The surface covered by this nanobody is a patch of β-strands and adjoining loops, where acidic side chains lie among hydrophobic ones. It belongs to the epsilon subunit of the F0F1 ATP synthase from Thermosipho. All structures and binding outcomes here are computational predictions, and none was measured in an experiment.

Target sequence: MRLKIYYPNGLYFDKEVDIVTVRTEVGEMGILKDRAPIIAKLKVDKVIAKKNDEKFEYIVDDGFLHCDGENVIIITEDVKDEINPHEYLGG

Starting nanobody: QVQLVESGGGLVQAGGSLRLSCAASRRIFDNYRMAWFRQAPGKEREFVAKIGRLFGFPTYGDSVKGRFTISRDNAEYLVYLQMDSLKPEDTAVYYCAAIKFFRRRLSENSADYWGQGTQVTVSS

Modelled complex:
């Protein structure tokens, strides 16, 4: 399935992935191919994607996720790499 | 220099309502997440509410969720805090704050700019 992450400066991430893990207002969610369509409001938290042995980790600001079974689209006010979690993750 | 100015504080009876306003410069309003914090006597300053820059998504502290509403007026560079069903424990100095960088949890250390604060007193 294809993960795309959009923020105000454009397309931040666009790759084929096996699983996307996000945190929503109602809890943590793992998204696999052929999941039933969903729209969810994201928490300001981690987005984790994996393709085989490769792992992609990001922190997203406020936003939402749309999944149609083949595409996972995240639209967020801001996004960054998780290089230093203590600096970007408050108490 | 003072870049955030709160108004609308006062004395109100329990169960009542009050609306706070925060005036910000265009630069701060357009580039920062706007938030409200409060500090009761003898307590640390605590997060009350935040509103996003672009989508305007609100986030609330657990103690005020369902009772308080944050909103913004983009034309006038104003942020509001509508406080309904007020309780004596809501008595505090309320501060407008501007936050440059997003974080999972917001604390006093998250804010880059502060207003002078406005007193809210809720009588029983």
């Amino acid at each position: 399935m294809r993960l795309k992450i959009y923020y105000p400066n454009g397309l931040y991430f666009d790759k084929e992935v096996d699983i996307v893990t996000v945190r929503t207002e109602v809890g943590e969610m793992g998204i696999l191919k052929d999941r039933a369509p969903i729209i969810a409001k994201l928490k300001v938290d981690k987005v984790i994607a994996k393709k085989n042995d490769e792992k992609f980790e990001y922190i997203v600001d406020d936003g939402f996720l749309h999944c149609d079974g083949e595409n996972v689209i995240i639209i967020t006010e801001d996004v960054k790499d998780e290089i230093n979690p203590h600096e970007y993750l408050g108490g | 220099q003072v870049q955030l100015v709160e108004s609308g504080g006062g004395l109100v009876q329990a169960g009542g309502s009050l609306r706070l306003s925060c005036a910000a410069s265009r630069r701060i309003f357009d580039n920062y997440r706007m938030a409200w914090f409060r500090q009761a006597p003898g307590k640390e300053r605590e997060f009350v509410a935040k509103i996003g820059r672009l989508f305007g998504f609100p986030t609330y502290g657990d103690s005020v969720k369902g009772r308080f509403t944050i909103s913004r007026d983009n034309a006038e560079y104003l942020v509001y805090l509508q406080m309904d069903s007020l309780k004596p424990e809501d008595t505090a100095v309320y501060y407008c704050a501007a936050i440059k960088f997003f974080r999972r949890r917001l604390s006093e250390n998250s804010a880059d700019y502060w207003g002078q604060g406005t007193q809210v007193t809720v009588s029983s």

Numbering runs sequentially along each chain and follows no antibody scheme. At the start, the binder's R33, K50 and R104 formed salt bridges with target aspartates. Its CDR2 loop hydrogen-bonded to target E77 and laid F55 and F57 on the nearby strands, while F102 in CDR3 rested across target residues 59–61 and 78–80.

The first candidate, L54→D in CDR2, ranked better than the start and became the current lead. Like leucine, aspartate touched target P8 and had a backbone hydrogen bond with target E77, although it placed a negative charge beside that glutamate. These local contacts do not explain the gain. The loop may have settled differently: binder F55 gained contact with target Y7 and P8, and binder G56 took over from R53 in bonding to E77.

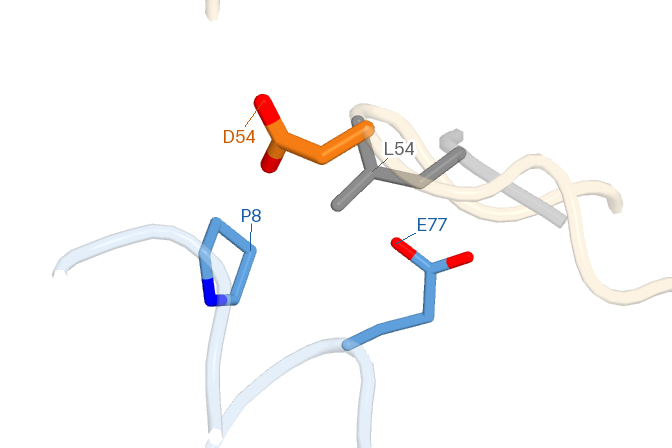
L54→D beside target P8 and E77, with the old side chain gray, the new one orange and target residues blue. Only one of the repeated predictions is pictured each time, with dashes for its possible hydrogen bonds; the text counts only contacts that most of the models share.

With R33→K + R104→K, predicted binding was weaker than for the current lead. In CDR1, arginine 33 had paired with target D61 and D78, whereas lysine reached only D61. Position 104 kept its salt bridge to target D45, making the lost D78 pairing a possible cause in this combination.

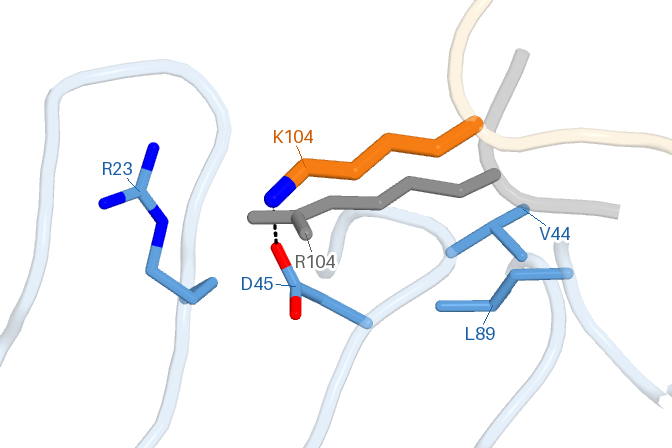
R104→K near target R23, V44, D45 and L89.

R104→K alone was predicted to be harmless, but brought no gain and was not kept. Either side chain lay against target D45 and paired with its carboxylate, so both cations appeared to serve. The preceding loss therefore probably involved R33→K, alone or in concert with K104.

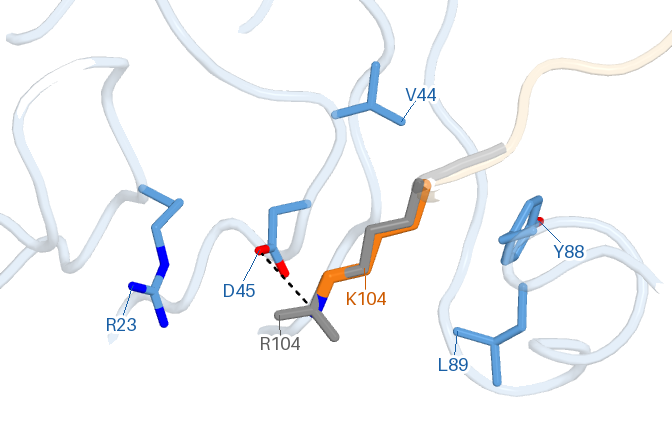
R104→K among target R23, V44, D45, Y88 and L89.

P58→K in CDR2 left the ranking about the same, and proline stayed. Both residues hydrogen-bonded to target K41 through the backbone, which may be why such different side chains were interchangeable.

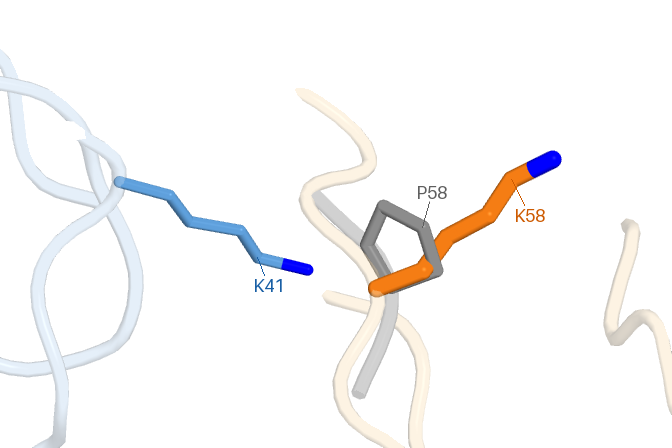
P58→K next to target K41.

The candidate with R104→G was expected to be a much weaker binder. Glycine has neither the reach nor the charge to replace arginine's salt bridge with target D45, and the complex could no longer be modeled reliably. Since lysine had been tolerated, a long, positive side chain seemed to be what mattered.

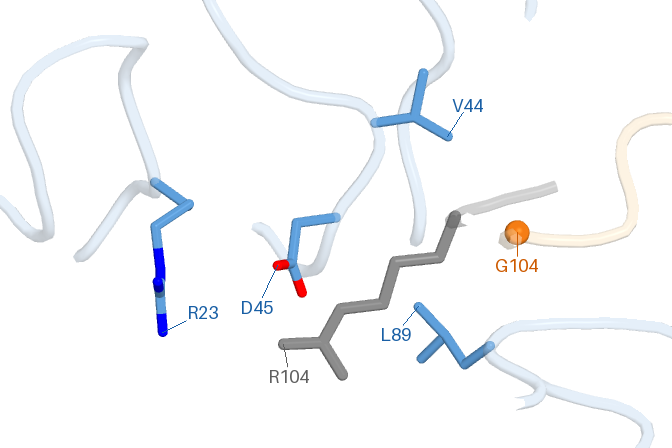
R104→G laid onto the earlier pose, near target V44 and D45.

T59→D + F101→E ranked far worse, with no dependable binding geometry. Binder T59 had hydrogen-bonded to target D62, while F101 had no steady partner. Adding carboxylates near an acidic surface plausibly caused repulsion, though the share of each replacement is unknown.

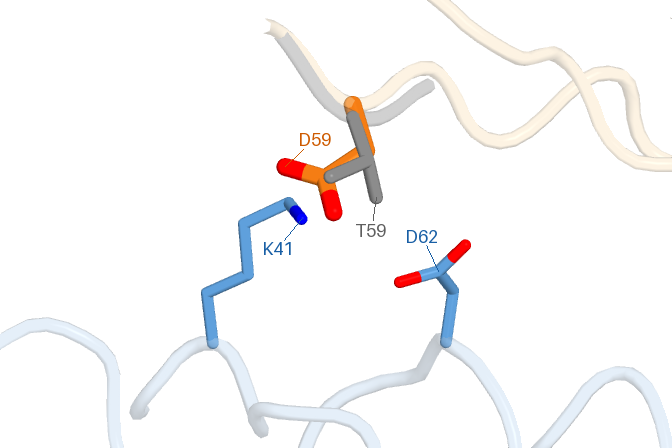
T59→D laid onto the earlier pose, beside target K41 and D62.

For R53→K + R103→N, the predicted effect was neutral, and neither was retained. Position 53 only grazed target E77 with either side chain. Arginine 103 had brushed target V44 and E87, whereas asparagine settled against E87, and binder F102 gained contact with target V79. Added contact thus did not guarantee a better ranking.

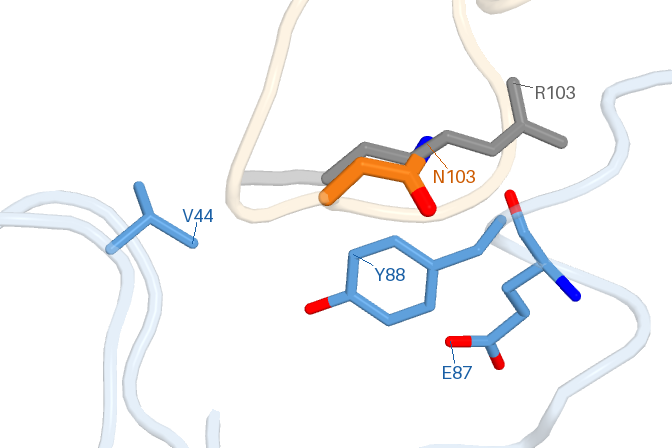
R103→N near target V44, E87 and Y88.

G52→V + F55→V was predicted to be harmful, and the binder's placement became uncertain. G52 had sat at the edge of target E77, and the F55 ring had spanned target Y7, P8, I75, T76 and E77. Valine may have been too bulky at the first position, too short at the second, or both.

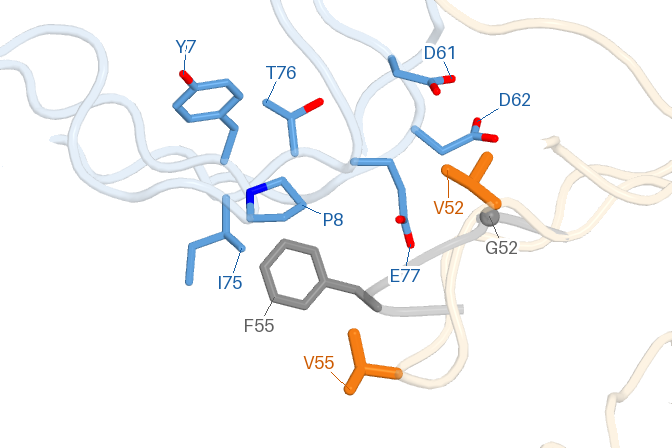
G52→V + F55→V laid onto the earlier pose, with target Y7, P8, I75 and E77.

R33→K + R105→N made predicted binding much stronger, and this candidate, still carrying D54, became the current lead. Where arginine had bridged target D61 and D78, K33 lay against D61 and paired with D61 and D62. Position 105 gave up a marginal touch on target G90. Elsewhere, binder F101 came onto target D61, R53 regained its backbone bond to target E77, and T59 switched from target D62 to K41. Because R33→K had also appeared in a losing pair, its value seemed to depend on context, and neither replacement can be credited alone.

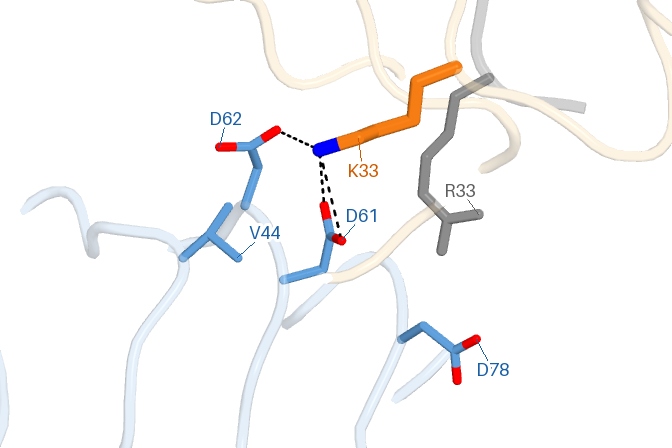
R33→K among target V44, D61, D62 and D78.

Against this new lead, F57→N ranked far worse. Phenylalanine had covered target D62, G63, F64, I75 and E77. Of these, asparagine touched only G63, and its backbone hydrogen bond went to target K41 instead of E77. A small polar amide apparently could not replace a broad ring on this partly hydrophobic surface.

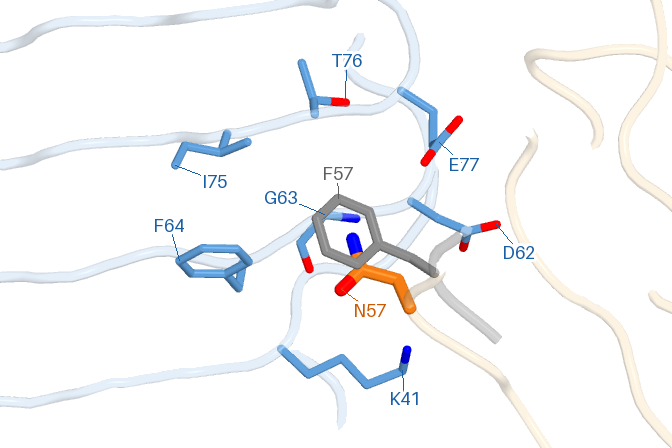
F57→N with target K41, G63, F64, I75 and E77.

The predicted effect of G52→P was strongly negative. Glycine had made only glancing contact with target E77, so lost contact hardly explains why no convincing complex emerged. Proline restricts the backbone and may have distorted the start of the CDR2 loop.

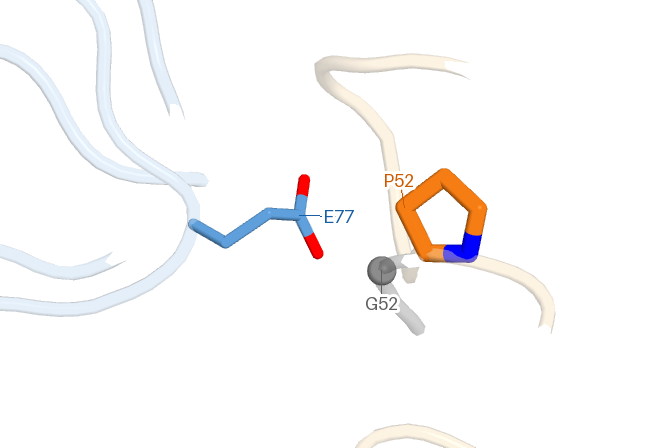
G52→P near target E77.

R53→Y + F55→L gave much weaker predicted binding and no trustworthy pose. R53 had made a backbone bond with target E77, and F55 had stretched from target Y7 and P8 to the strand bearing I75. Leucine is hydrophobic but lacks a flat aromatic face, a plausible cost, although the tyrosine could also have been responsible.

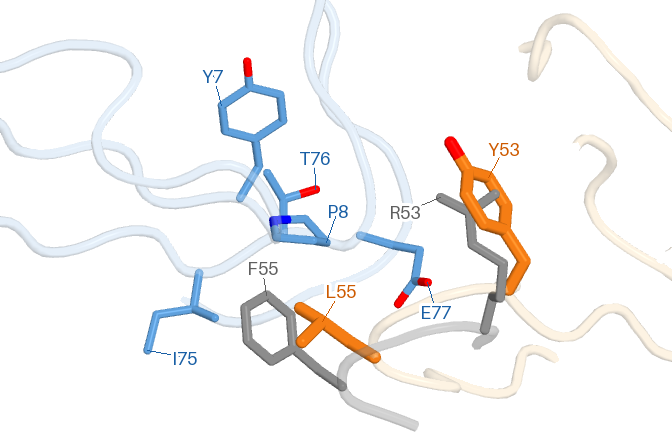
R53→Y + F55→L beside target Y7, P8, I75, T76 and E77.

K33→P was predicted to be very harmful, leaving the binding mode unresolved. It removed the positive charge that had paired with target D61 and D62. Proline may also have strained the backbone, so charge need not have been the whole cause.

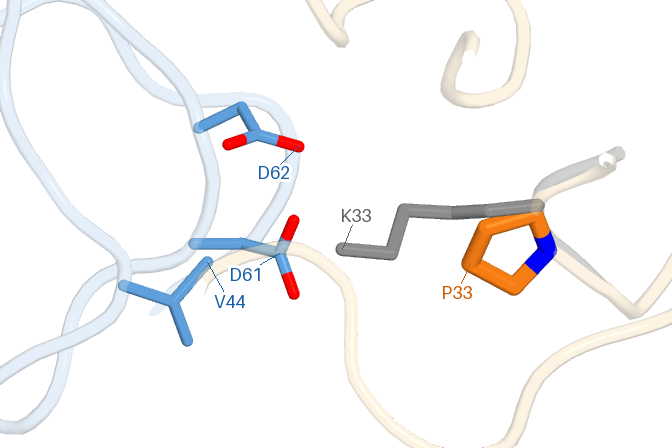
K33→P laid onto the earlier pose, near target V44, D61 and D62.

D54→L + L106→G ranked far below the current lead, and the binder could not be placed with confidence. D54 had contacted target P8 and E77, while L106 had no stable contact with the target. The result agreed with the earlier preference for aspartate at 54, but glycine might also have loosened CDR3.

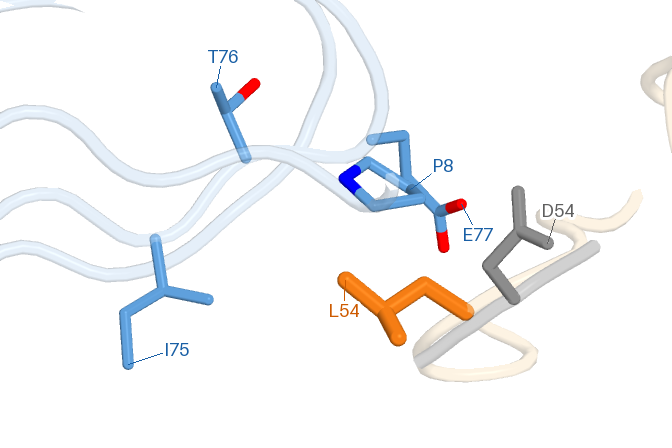
D54→L beside target P8, I75, T76 and E77.

With K33→R + T59→S, the nanobody was expected to be a weaker binder. Arginine returned to target D61 and D78, and serine bonded to target D62 where threonine had bonded to K41. Binder F101 left target D61 and E77, and R53 lost its backbone bond. The interface thus slid back toward its earlier arrangement, through either replacement or both.

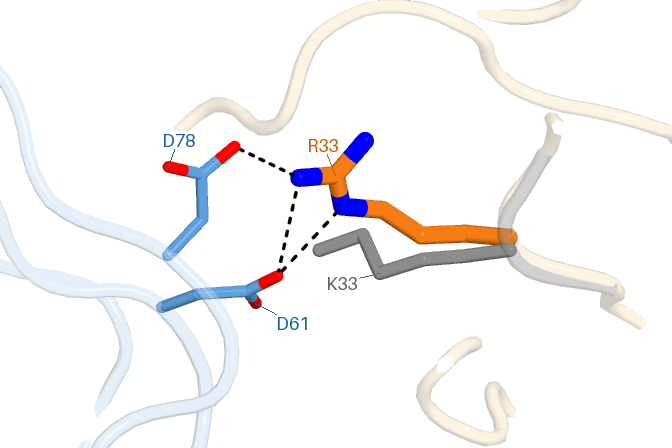
K33→R with target D61 and D78, the old binder laid onto the new pose.

After G56→N, predicted binding was far weaker, and no reliable arrangement was found. Glycine had made a backbone hydrogen bond with target E77 from between binder F55 and F57. This turn may need backbone angles or close spacing that glycine accommodates best.

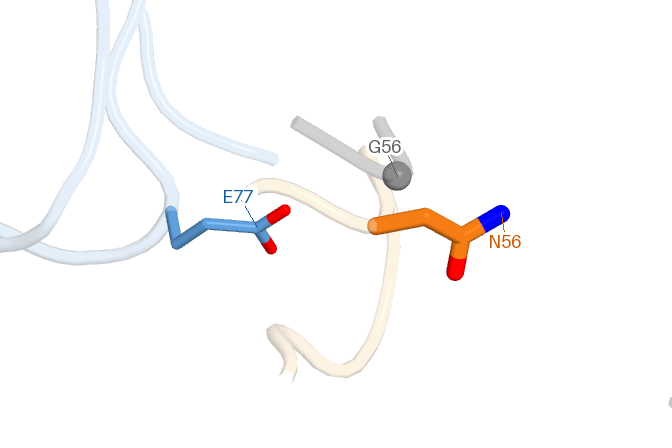
G56→N next to target E77.

R53→Y + F102→Q had a strongly negative predicted effect, with the binder's position left in doubt. F102 had lain across target I59, V60, D61, D78, V79 and K80, a surface that polar glutamine would probably fill poorly. However, R53→Y, at a position bonded to target E77, had been part of another losing pair and was never isolated.

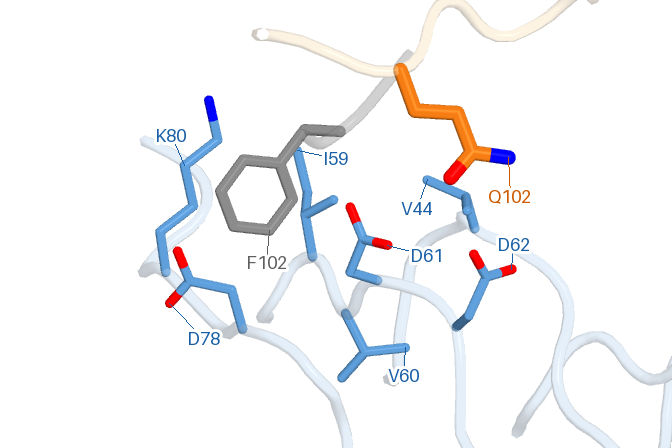
F102→Q laid onto the earlier pose, among target I59, V60, D61, D78 and K80.

G52→R + N109→V ranked much worse and yielded no well-defined complex. G52 had only skimmed target E77, and N109 had no lasting partner, so lost contacts explain little. As with valine and proline, a side chain at 52 may have disturbed CDR2, though an effect of V109 cannot be excluded.

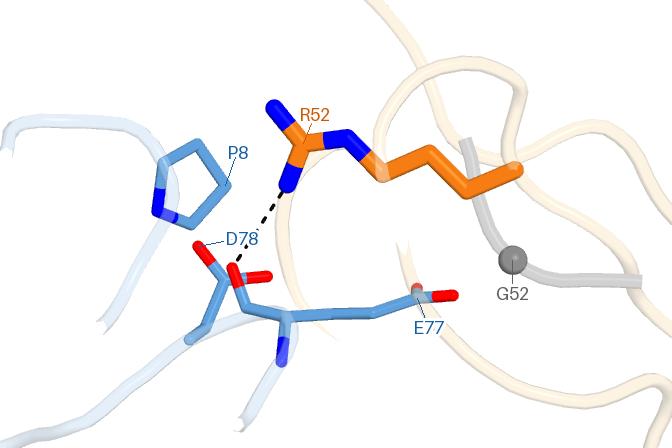
G52→R near target P8, E77 and D78.

The best design overall carried R33→K + L54→D + R105→N. It ranked far better than the start, and its interface was predicted with moderate confidence.

Final nanobody: QVQLVESGGGLVQAGGSLRLSCAASRRIFDNYKMAWFRQAPGKEREFVAKIGRDFGFPTYGDSVKGRFTISRDNAEYLVYLQMDSLKPEDTAVYYCAAIKFFRRNLSENSADYWGQGTQVTVSS

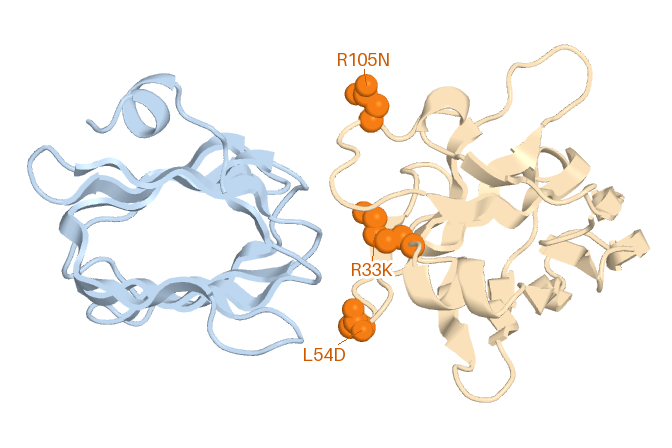
The final complex, with the target pale blue, the binder pale orange and side chains that differ from the start as orange spheres.

On this target, the predictions favored positive side chains facing the aspartates: binder K33 at target D61 and D62, K50 at target D62, and arginine or lysine at 104 for target D45. Lysine at 33 came out ahead only alongside N105. Aspartate was preferred to leucine at 54 despite the nearby target E77, so charge matching alone was an incomplete guide.

The favored designs also laid aromatic rings over the strands at binder positions 55, 57 and 102, with the clearest evidence for F57, and kept glycines at 52 and 56 in a CDR2 loop that made backbone hydrogen bonds with target E77. The predictions argued against shrinking those rings, replacing those glycines, putting proline at 33, removing the side chain at 104, or making 59 and 101 acidic together.